Interviewer: The target is shikimate kinase from an unclassified Mesorhizobium, possibly just one domain: MDEKPAKAPTGAPGRVPPAIVVMGVAGCGKSAVGTALAAALGALFIEGDKLHPPENVARMASGQPLTDQLREGWLDAIGERIALSAAQGQGVVAACSALK

The starting antibody Fv, numbered sequentially along each chain, is: VH: EVQLQESGPSLVKPSQTLSLTCSVTGDSISSKHWSWIRKFPGNKLEYMGYIFDDGDTYYHPSLKSRISITRDTSKNQYYLQLNSVTTEDTATYYCARFSMNYWGQGTSVTVSS VL: DIVLTQSPATLSVTPGDSVSLSCRASQSVSFILHWYQQKSHESPRLLIKYGGIRRSGIPSRFSGSGSGTDFTLSINSVETEDFGMYFCQQSFAALQTFGGGTKLEIK

A model of the two together, with the target as the first chain:
Amino acid sequence: MDEKPAKAPTGAPGRVPPAIVVMGVAGCGKSAVGTALAAALGALFIEGDKLHPPENVARMASGQPLTDQLREGWLDAIGERIALSAAQGQGVVAACSALK
Amino acid sequence: EVQLQESGPSLVKPSQTLSLTCSVTGDSISSKHWSWIRKFPGNKLEYMGYIFDDGDTYYHPSLKSRISITRDTSKNQYYLQLNSVTTEDTATYYCARFSMNYWGQGTSVTVSS
Amino acid sequence: DIVLTQSPATLSVTPGDSVSLSCRASQSVSFILHWYQQKSHESPRLLIKYGGIRRSGIPSRFSGSGSGTDFTLSINSVETEDFGMYFCQQSFAALQTFGGGTKLEIK
Repeated sequence: MDEKPAKAPTGAPGRVPPAIVVMGVAGCGKSAVGTALAAALGALFIEGDKLHPPENVARMASGQPLTDQLREGWLDAIGERIALSAAQGQGVVAACSALK
Repeated sequence: EVQLQESGPSLVKPSQTLSLTCSVTGDSISSKHWSWIRKFPGNKLEYMGYIFDDGDTYYHPSLKSRISITRDTSKNQYYLQLNSVTTEDTATYYCARFSMNYWGQGTSVTVSS
Repeated sequence: DIVLTQSPATLSVTPGDSVSLSCRASQSVSFILHWYQQKSHESPRLLIKYGGIRRSGIPSRFSGSGSGTDFTLSINSVETEDFGMYFCQQSFAALQTFGGGTKLEIK
């Protein structure tokens, strides 16, 4: 988790910045869809699959599937980025592999 | 292992300020985000606010005019101040890591004259 | 505010029964919903994250499902240690919120 949350000014009164998660299997185009949607909404795009901790990346590179416990840290990173962006008034679109 | 412990008064008079401390061990408070939660009589939980790793804050809108969350990174502590309390602020107060996987033990606070 | 409505408010069962607890959100929280157990005089204990990820050390009889607005916590073959309060919580919005709770009690 290397990127600091951006501090944005309070948005227009009565508007809540969008938060959207685009989910699907690897290679389904979720990043392309998510990038286009973020651009259309003026929102930050988060590539969720790049937020895996190094141990998850190594395990997947060896061809082994992640357990639920190993996915927890990854999902924490995604969820924290979404919540922090929302708290700072920044819209966000996150692309994320299927949970299972 | 990350551990959190609340400390502060158990009784506060109406119109005064409630001040609580959360002491954190096993993690640096400047590398994570930290929360205050309270549980009212009747088992209602309320997320009061949180402090980010850079010291910026987010507060529950209904508390924003009277809440302050601060920290002292050299003591590895963060703090809750709630001004102008009433009996409706009687609750058990918890500190927790933002990810909610580590909670303090809770401290019971009664607001009474 | 995202309102989380838990049902039923109270669930009376005999040990060995299997049960399901419901949490409905007033708007989509995607997968970012979590389940806690709280016993008397204890802090909340995180059971399930992100709709269905069981925390390490939580018995396999606990499972979670759902996404969007409708979420379920299932307990297969309730044990006596499972009685207590259960809360759902969303961390999708900046203002995080909890459900009103379901009390699981012995019949």

Designer: All structures and binding changes here are computed predictions, not measurements.

Interviewer: The first candidate changes light-chain L:Tyr50 to Asn and L:Arg54 to Ala. What do the originals touch?

Designer: L:Tyr50 packs against the target's Leu75 and Asp76, hydrogen-bonding to both backbones and the Asp76 side chain. L:Arg54 has no steady contact. Computed binding goes down, with no reliable pose. Asn may be too short to replace the ring.

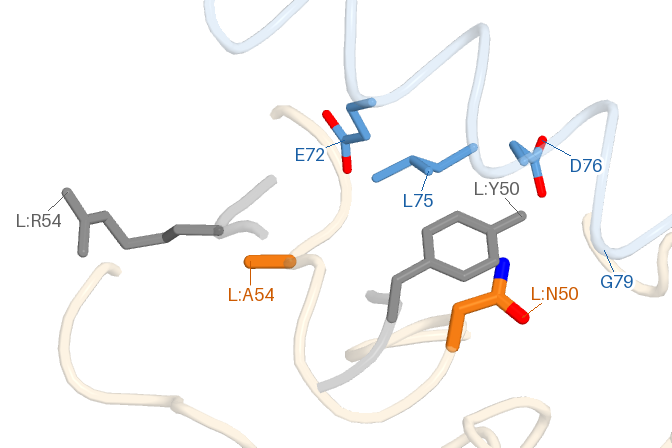
L:Tyr50 to Asn and L:Arg54 to Ala near Glu72, Leu75 and Asp76, with old side chains gray, new ones orange and target residues blue. Dashes in these pictures mark polar contacts in a single prediction; some don't hold up in repeat predictions, and the text doesn't count them.

Interviewer: What about heavy-chain H:Ser99 to Glu, with L:Tyr50 to Leu and L:Ser56 to Asn?

Designer: H:Ser99 lacks steady contact, L:Tyr50 holds Leu75 and Asp76, and L:Ser56 grazes Gln69. The candidate underperforms in silico, its placement uncertain. Leu cannot supply tyrosine's side-chain hydrogen bonds, which may contribute.

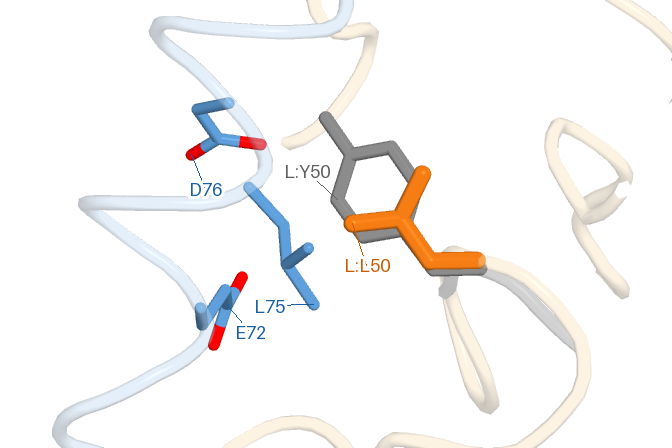
L:Tyr50 to Leu, overlaid on the parent's pose beside Glu72, Leu75 and Asp76.

Interviewer: And L:Ser56 to Glu with L:Ala94 to Phe?

Designer: The serine brushes Gln69, and the alanine rests on Ala86. The pair is computed to be unfavorable and yields no dependable pose. Phe might crowd the helix there.

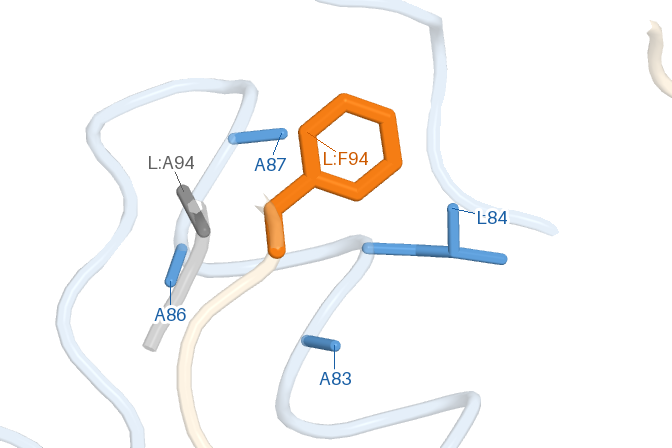
L:Ala94 to Phe near Ala83, Ala86 and Ala87.

Interviewer: Suppose we combine L:Ile32 to Tyr, L:Tyr50 to Asp, L:Gly52 to Ser and L:Ser56 to Gln?

Designer: L:Ile32 skims Ile82, L:Gly52 has no steady partner, and the others sit as before. This is predicted to bind more weakly, so the starting design remains the parent. The pose is unresolved, but Asp would lose the ring and bring negative charge toward Asp76.

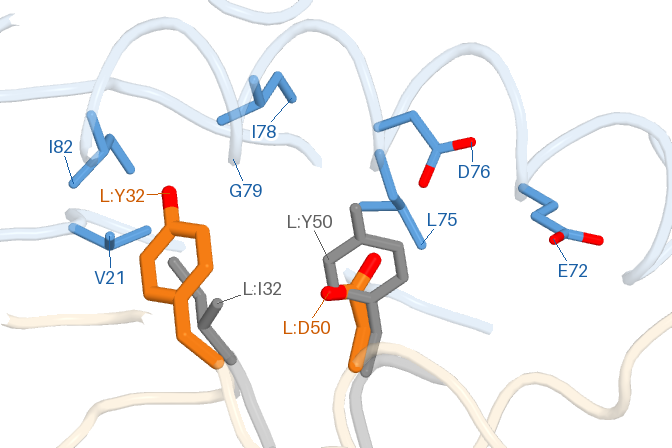
L:Ile32 to Tyr and L:Tyr50 to Asp, overlaid on the parent's pose near Leu75, Asp76 and Ile82.

Interviewer: How about H:Asp56 to Leu and L:Ala94 to Gly?

Designer: The aspartate just reaches Gln88, while the alanine lies against Ala86. Computed binding goes up, making this the parent. H:Leu56 lightly touches Leu84, Ala87 and Gln88, L:Gly94 grazes Val16 and Ala86, and L:Phe92 gains Val21. Leu plausibly suits this largely nonpolar patch, though Gly could contribute too.

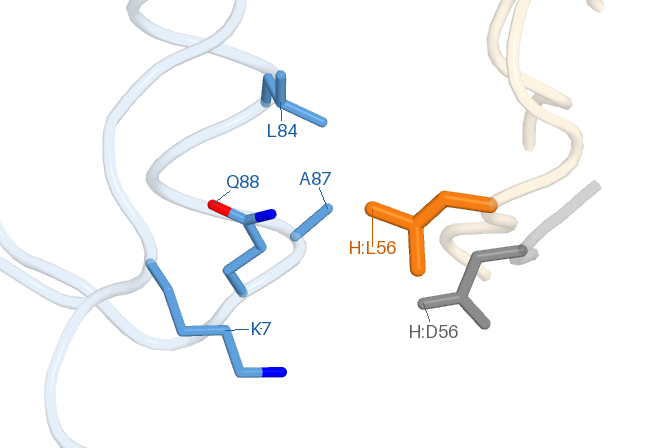
H:Asp56 to Leu beside Leu84, Ala87 and Gln88.

Interviewer: What happens with L:Ile32 to Phe and L:Ala93 to Ser?

Designer: L:Ile32 brushes Val21 and Ile82, and L:Ala93 brushes Val16 and Ala19. Computed binding is essentially unchanged, so the parent stays. Phe packs against Ile78 and Ser skims Ile82, perhaps just trading contacts.

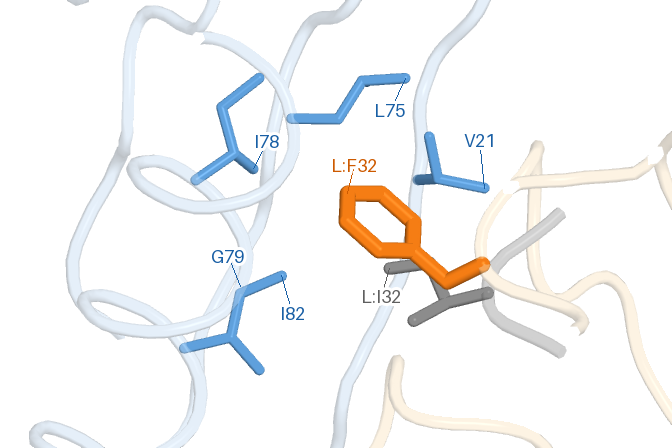
L:Ile32 to Phe among Val21, Ile78 and Ile82.

Interviewer: Take H:Leu56 to Val, H:Phe98 to Arg, L:Tyr50 to Val and L:Ser56 to Tyr.

Designer: H:Phe98 lies on Glu80 and Ala83, and L:Tyr50 on Leu75 and Asp76. H:Leu56 grazes Leu84, Ala87 and Gln88, and L:Ser56 grazes Gln69. The set is predicted to diminish binding sharply. No trustworthy pose emerges, possibly because both aromatic anchors go at once.

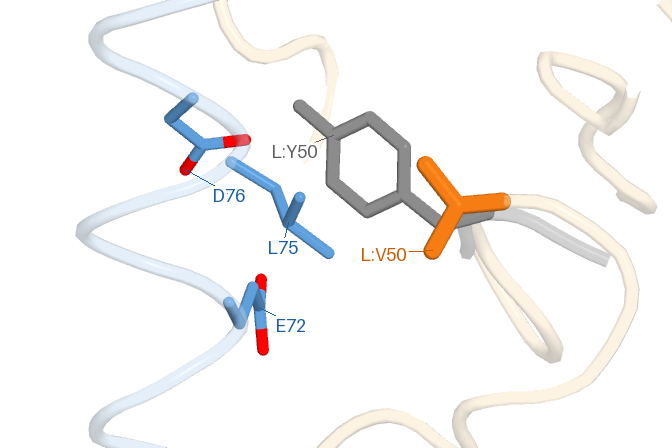
L:Tyr50 to Val, overlaid on the parent's pose beside Glu72, Leu75 and Asp76.

Interviewer: And H:Phe52 to Ser with L:Ser30 to Asp?

Designer: H:Phe52 covers Ala83, Leu84 and Ala87, while L:Ser30 meets Val21. This underperforms in silico. Asp keeps Val21, but H:Ser52 has no steady contact and the pose shifts. H:His33 and H:Tyr50 move onto Leu84, the latter also onto Ala87, while L:Phe31 loses Cys96 and L:Phe92 loses Val21. The ring's nonpolar cover is probably missed.

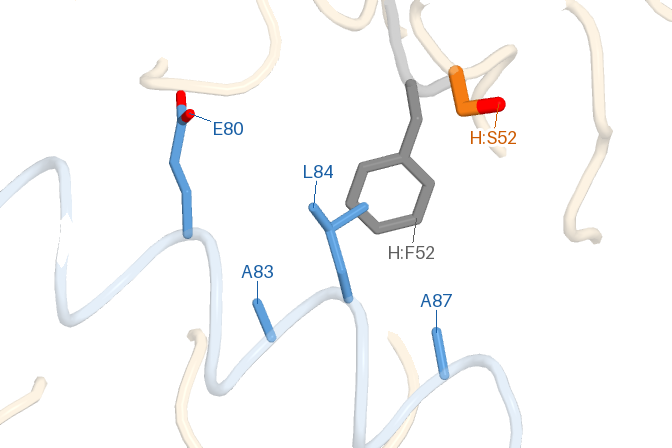
H:Phe52 to Ser facing Ala83, Leu84 and Ala87.

Interviewer: What about H:Leu56 to Ile, L:Phe31 to Leu and L:Ala93 to Phe?

Designer: L:Phe31 nestles against Val21, Met23, Leu75 and Cys96. H:Leu56 has its light contacts around Ala87, and L:Ala93 skims Val16 and Ala19. Computed binding goes down steeply, without a credible pose. Bulk at L:93 might clash, but the cause cannot be isolated.

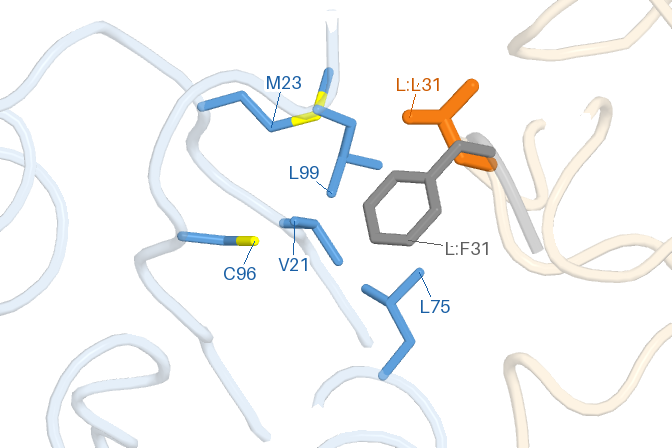
L:Phe31 to Leu among Val21, Met23, Leu75 and Cys96.

Interviewer: How do L:Arg55 to Met and L:Phe92 to Leu fare?

Designer: The arginine has no steady partner, and the phenylalanine packs against Ala19 and Val21. The candidate is predicted to bind more tightly and becomes the parent. L:Met55 packs against Glu72, while L:Leu92 keeps only Ala19. Added packing or a better fit against the strand could explain it.

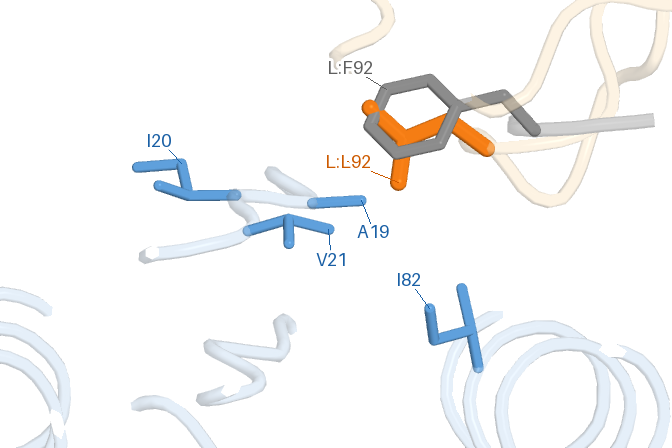
L:Phe92 to Leu near Ala19, Val21 and Ile82.

Interviewer: Now H:His33 to Ser, alongside L:Ile32 to Phe and L:Ala93 to Ser again?

Designer: H:His33 leans on Glu80. L:Ile32 grazes Val21 and Ile82, and L:Ala93 grazes Val16 and Ala19. This outperforms in silico, and all three carry forward. H:Ser33 hydrogen-bonds to Glu80, L:Phe32 packs against Ile78 and Gly79, and L:Ser93 brushes Val16. H:Phe52 gains Glu80, while L:Phe31 loses Leu75 and Cys96. The light-chain pair was neutral earlier, which points toward the new hydrogen bond, though the parent differed then.

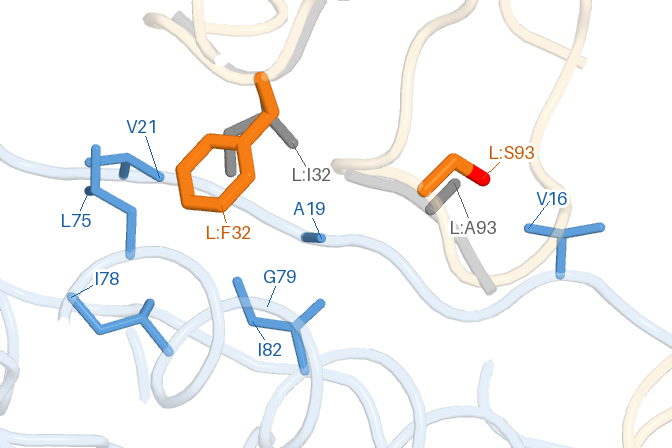
L:Ile32 to Phe and L:Ala93 to Ser near Val16, Ile78 and Gly79.

Interviewer: Consider H:Lys32 to Arg, H:Ser99 to Asn, L:Phe31 to Ile and L:Gln96 to Pro.

Designer: Only L:Phe31 has steady contacts, with Met23 and Leu99. The combination is predicted to boost binding and becomes the parent. L:Ile31 keeps both and adds Leu75, H:Asn99 skims Asp76, and the Arg and Pro find no steady partner. H:Phe98 gains Gly79 and H:Asn101 hydrogen-bonds to Glu72, although H:Leu56 loses Ala87, L:Phe32 loses Ile78 and L:Leu95 loses Val16. Branched Ile may fit this hydrophobic cluster well, but the credit is shared.

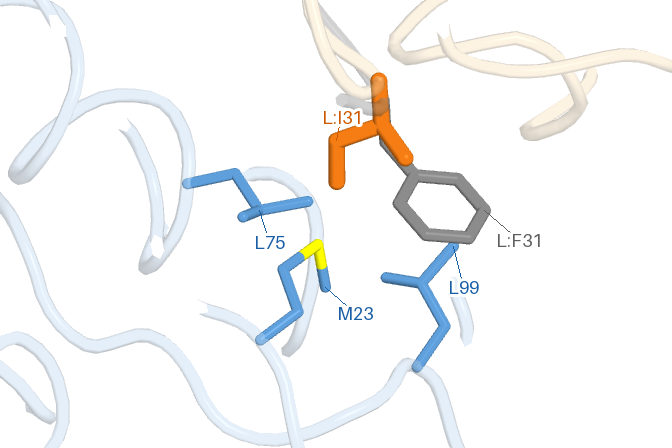
L:Phe31 to Ile among Met23, Leu75 and Leu99.

Interviewer: And H:Ser30 to Ala with H:Asn101 to Ser?

Designer: H:Ser30 lacks steady contact, and H:Asn101 has that bond to Glu72. The pair is neutral in silico, so the parent stands. Ala finds no partner and H:Ser101 only grazes Glu72, suggesting the bond is dispensable.

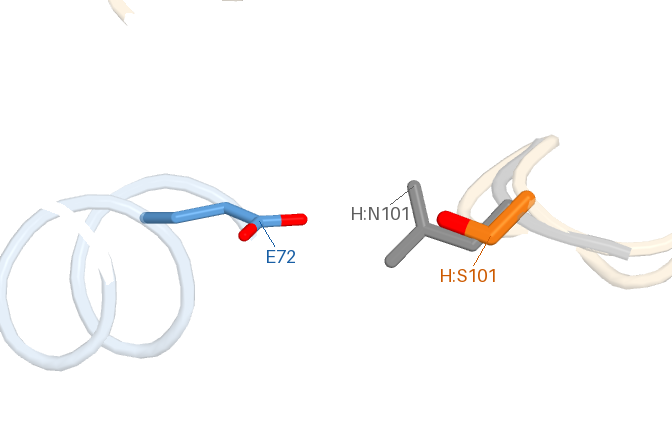
H:Asn101 to Ser beside Glu72.

Interviewer: What of H:Ser31 to Lys and L:Gly51 to Ala?

Designer: Neither original steadily touches the target. The pair is computed to be strongly unfavorable. Neither replacement makes steady contact either, so contacts don't explain it. Gly might permit a backbone shape that the L:Tyr50 loop needs.

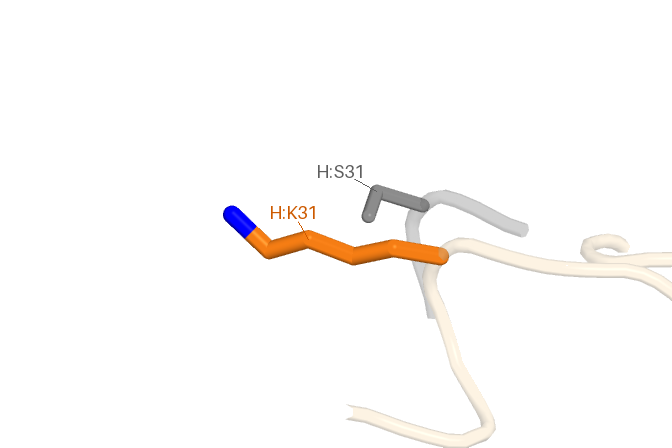
H:Ser31 to Lys, with no target residue near enough to draw.

Interviewer: And H:Ser33 to Arg, H:Tyr58 to Phe, L:Lys49 to Ala and L:Gly94 to Phe?

Designer: H:Ser33 bonds to Glu80, H:Tyr58 packs against Ala86 and Ala87, L:Lys49 forms salt bridges with Glu72 and Asp76, and L:Gly94 brushes Val16 and Ala86. This is predicted to bind far more weakly, with no reliable pose. Lost charge pairing and crowding near Ala86 are both plausible causes.

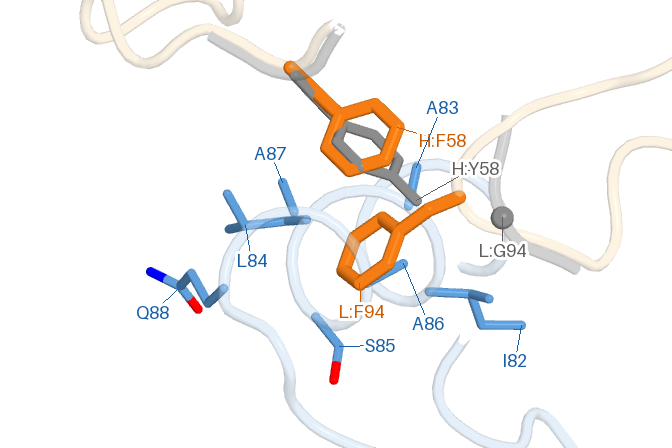
L:Gly94 to Phe and H:Tyr58 to Phe, overlaid on the parent's pose near Ala86 and Ala87.

Interviewer: Which design comes out best?

Designer: The parent that introduced L:Ile31, predicted to bind far more tightly than the start, with a confidently modelled interface: VH: EVQLQESGPSLVKPSQTLSLTCSVTGDSISSRSWSWIRKFPGNKLEYMGYIFDDGLTYYHPSLKSRISITRDTSKNQYYLQLNSVTTEDTATYYCARFNMNYWGQGTSVTVSS VL: DIVLTQSPATLSVTPGDSVSLSCRASQSVSIFLHWYQQKSHESPRLLIKYGGIRMSGIPSRFSGSGSGTDFTLSINSVETEDFGMYFCQQSLSGLPTFGGGTKLEIK

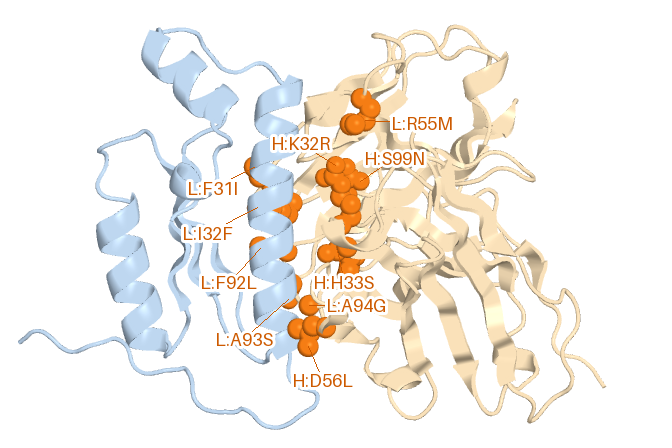
The final complex, with the target pale blue, the binder pale orange and side chains differing from the start as orange spheres.

Interviewer: What does this target want from a binder?

Designer: The predictions favor polar partners for the helix's acidic residues: L:Lys49 against Glu72 and Asp76, L:Tyr50 packing and hydrogen-bonding at Leu75 and Asp76, and a small hydroxyl at H:33 for Glu80. They favor aromatics at H:52, H:58 and H:98 over the stretch from Gly79 to Ala87. Nonpolar chains suit the rest: L:Ile31 at Met23, Leu75 and Leu99, L:Leu92 at Ala19 and Ile82, L:Met55 along Glu72, and H:Leu56 by Gln88.

They disfavor replacing L:Tyr50, shrinking H:Phe52, putting bulk at L:93 or L:94, and changing H:Ser31 and L:Gly51 together. Every candidate combines substitutions, so each single-position preference remains an inference.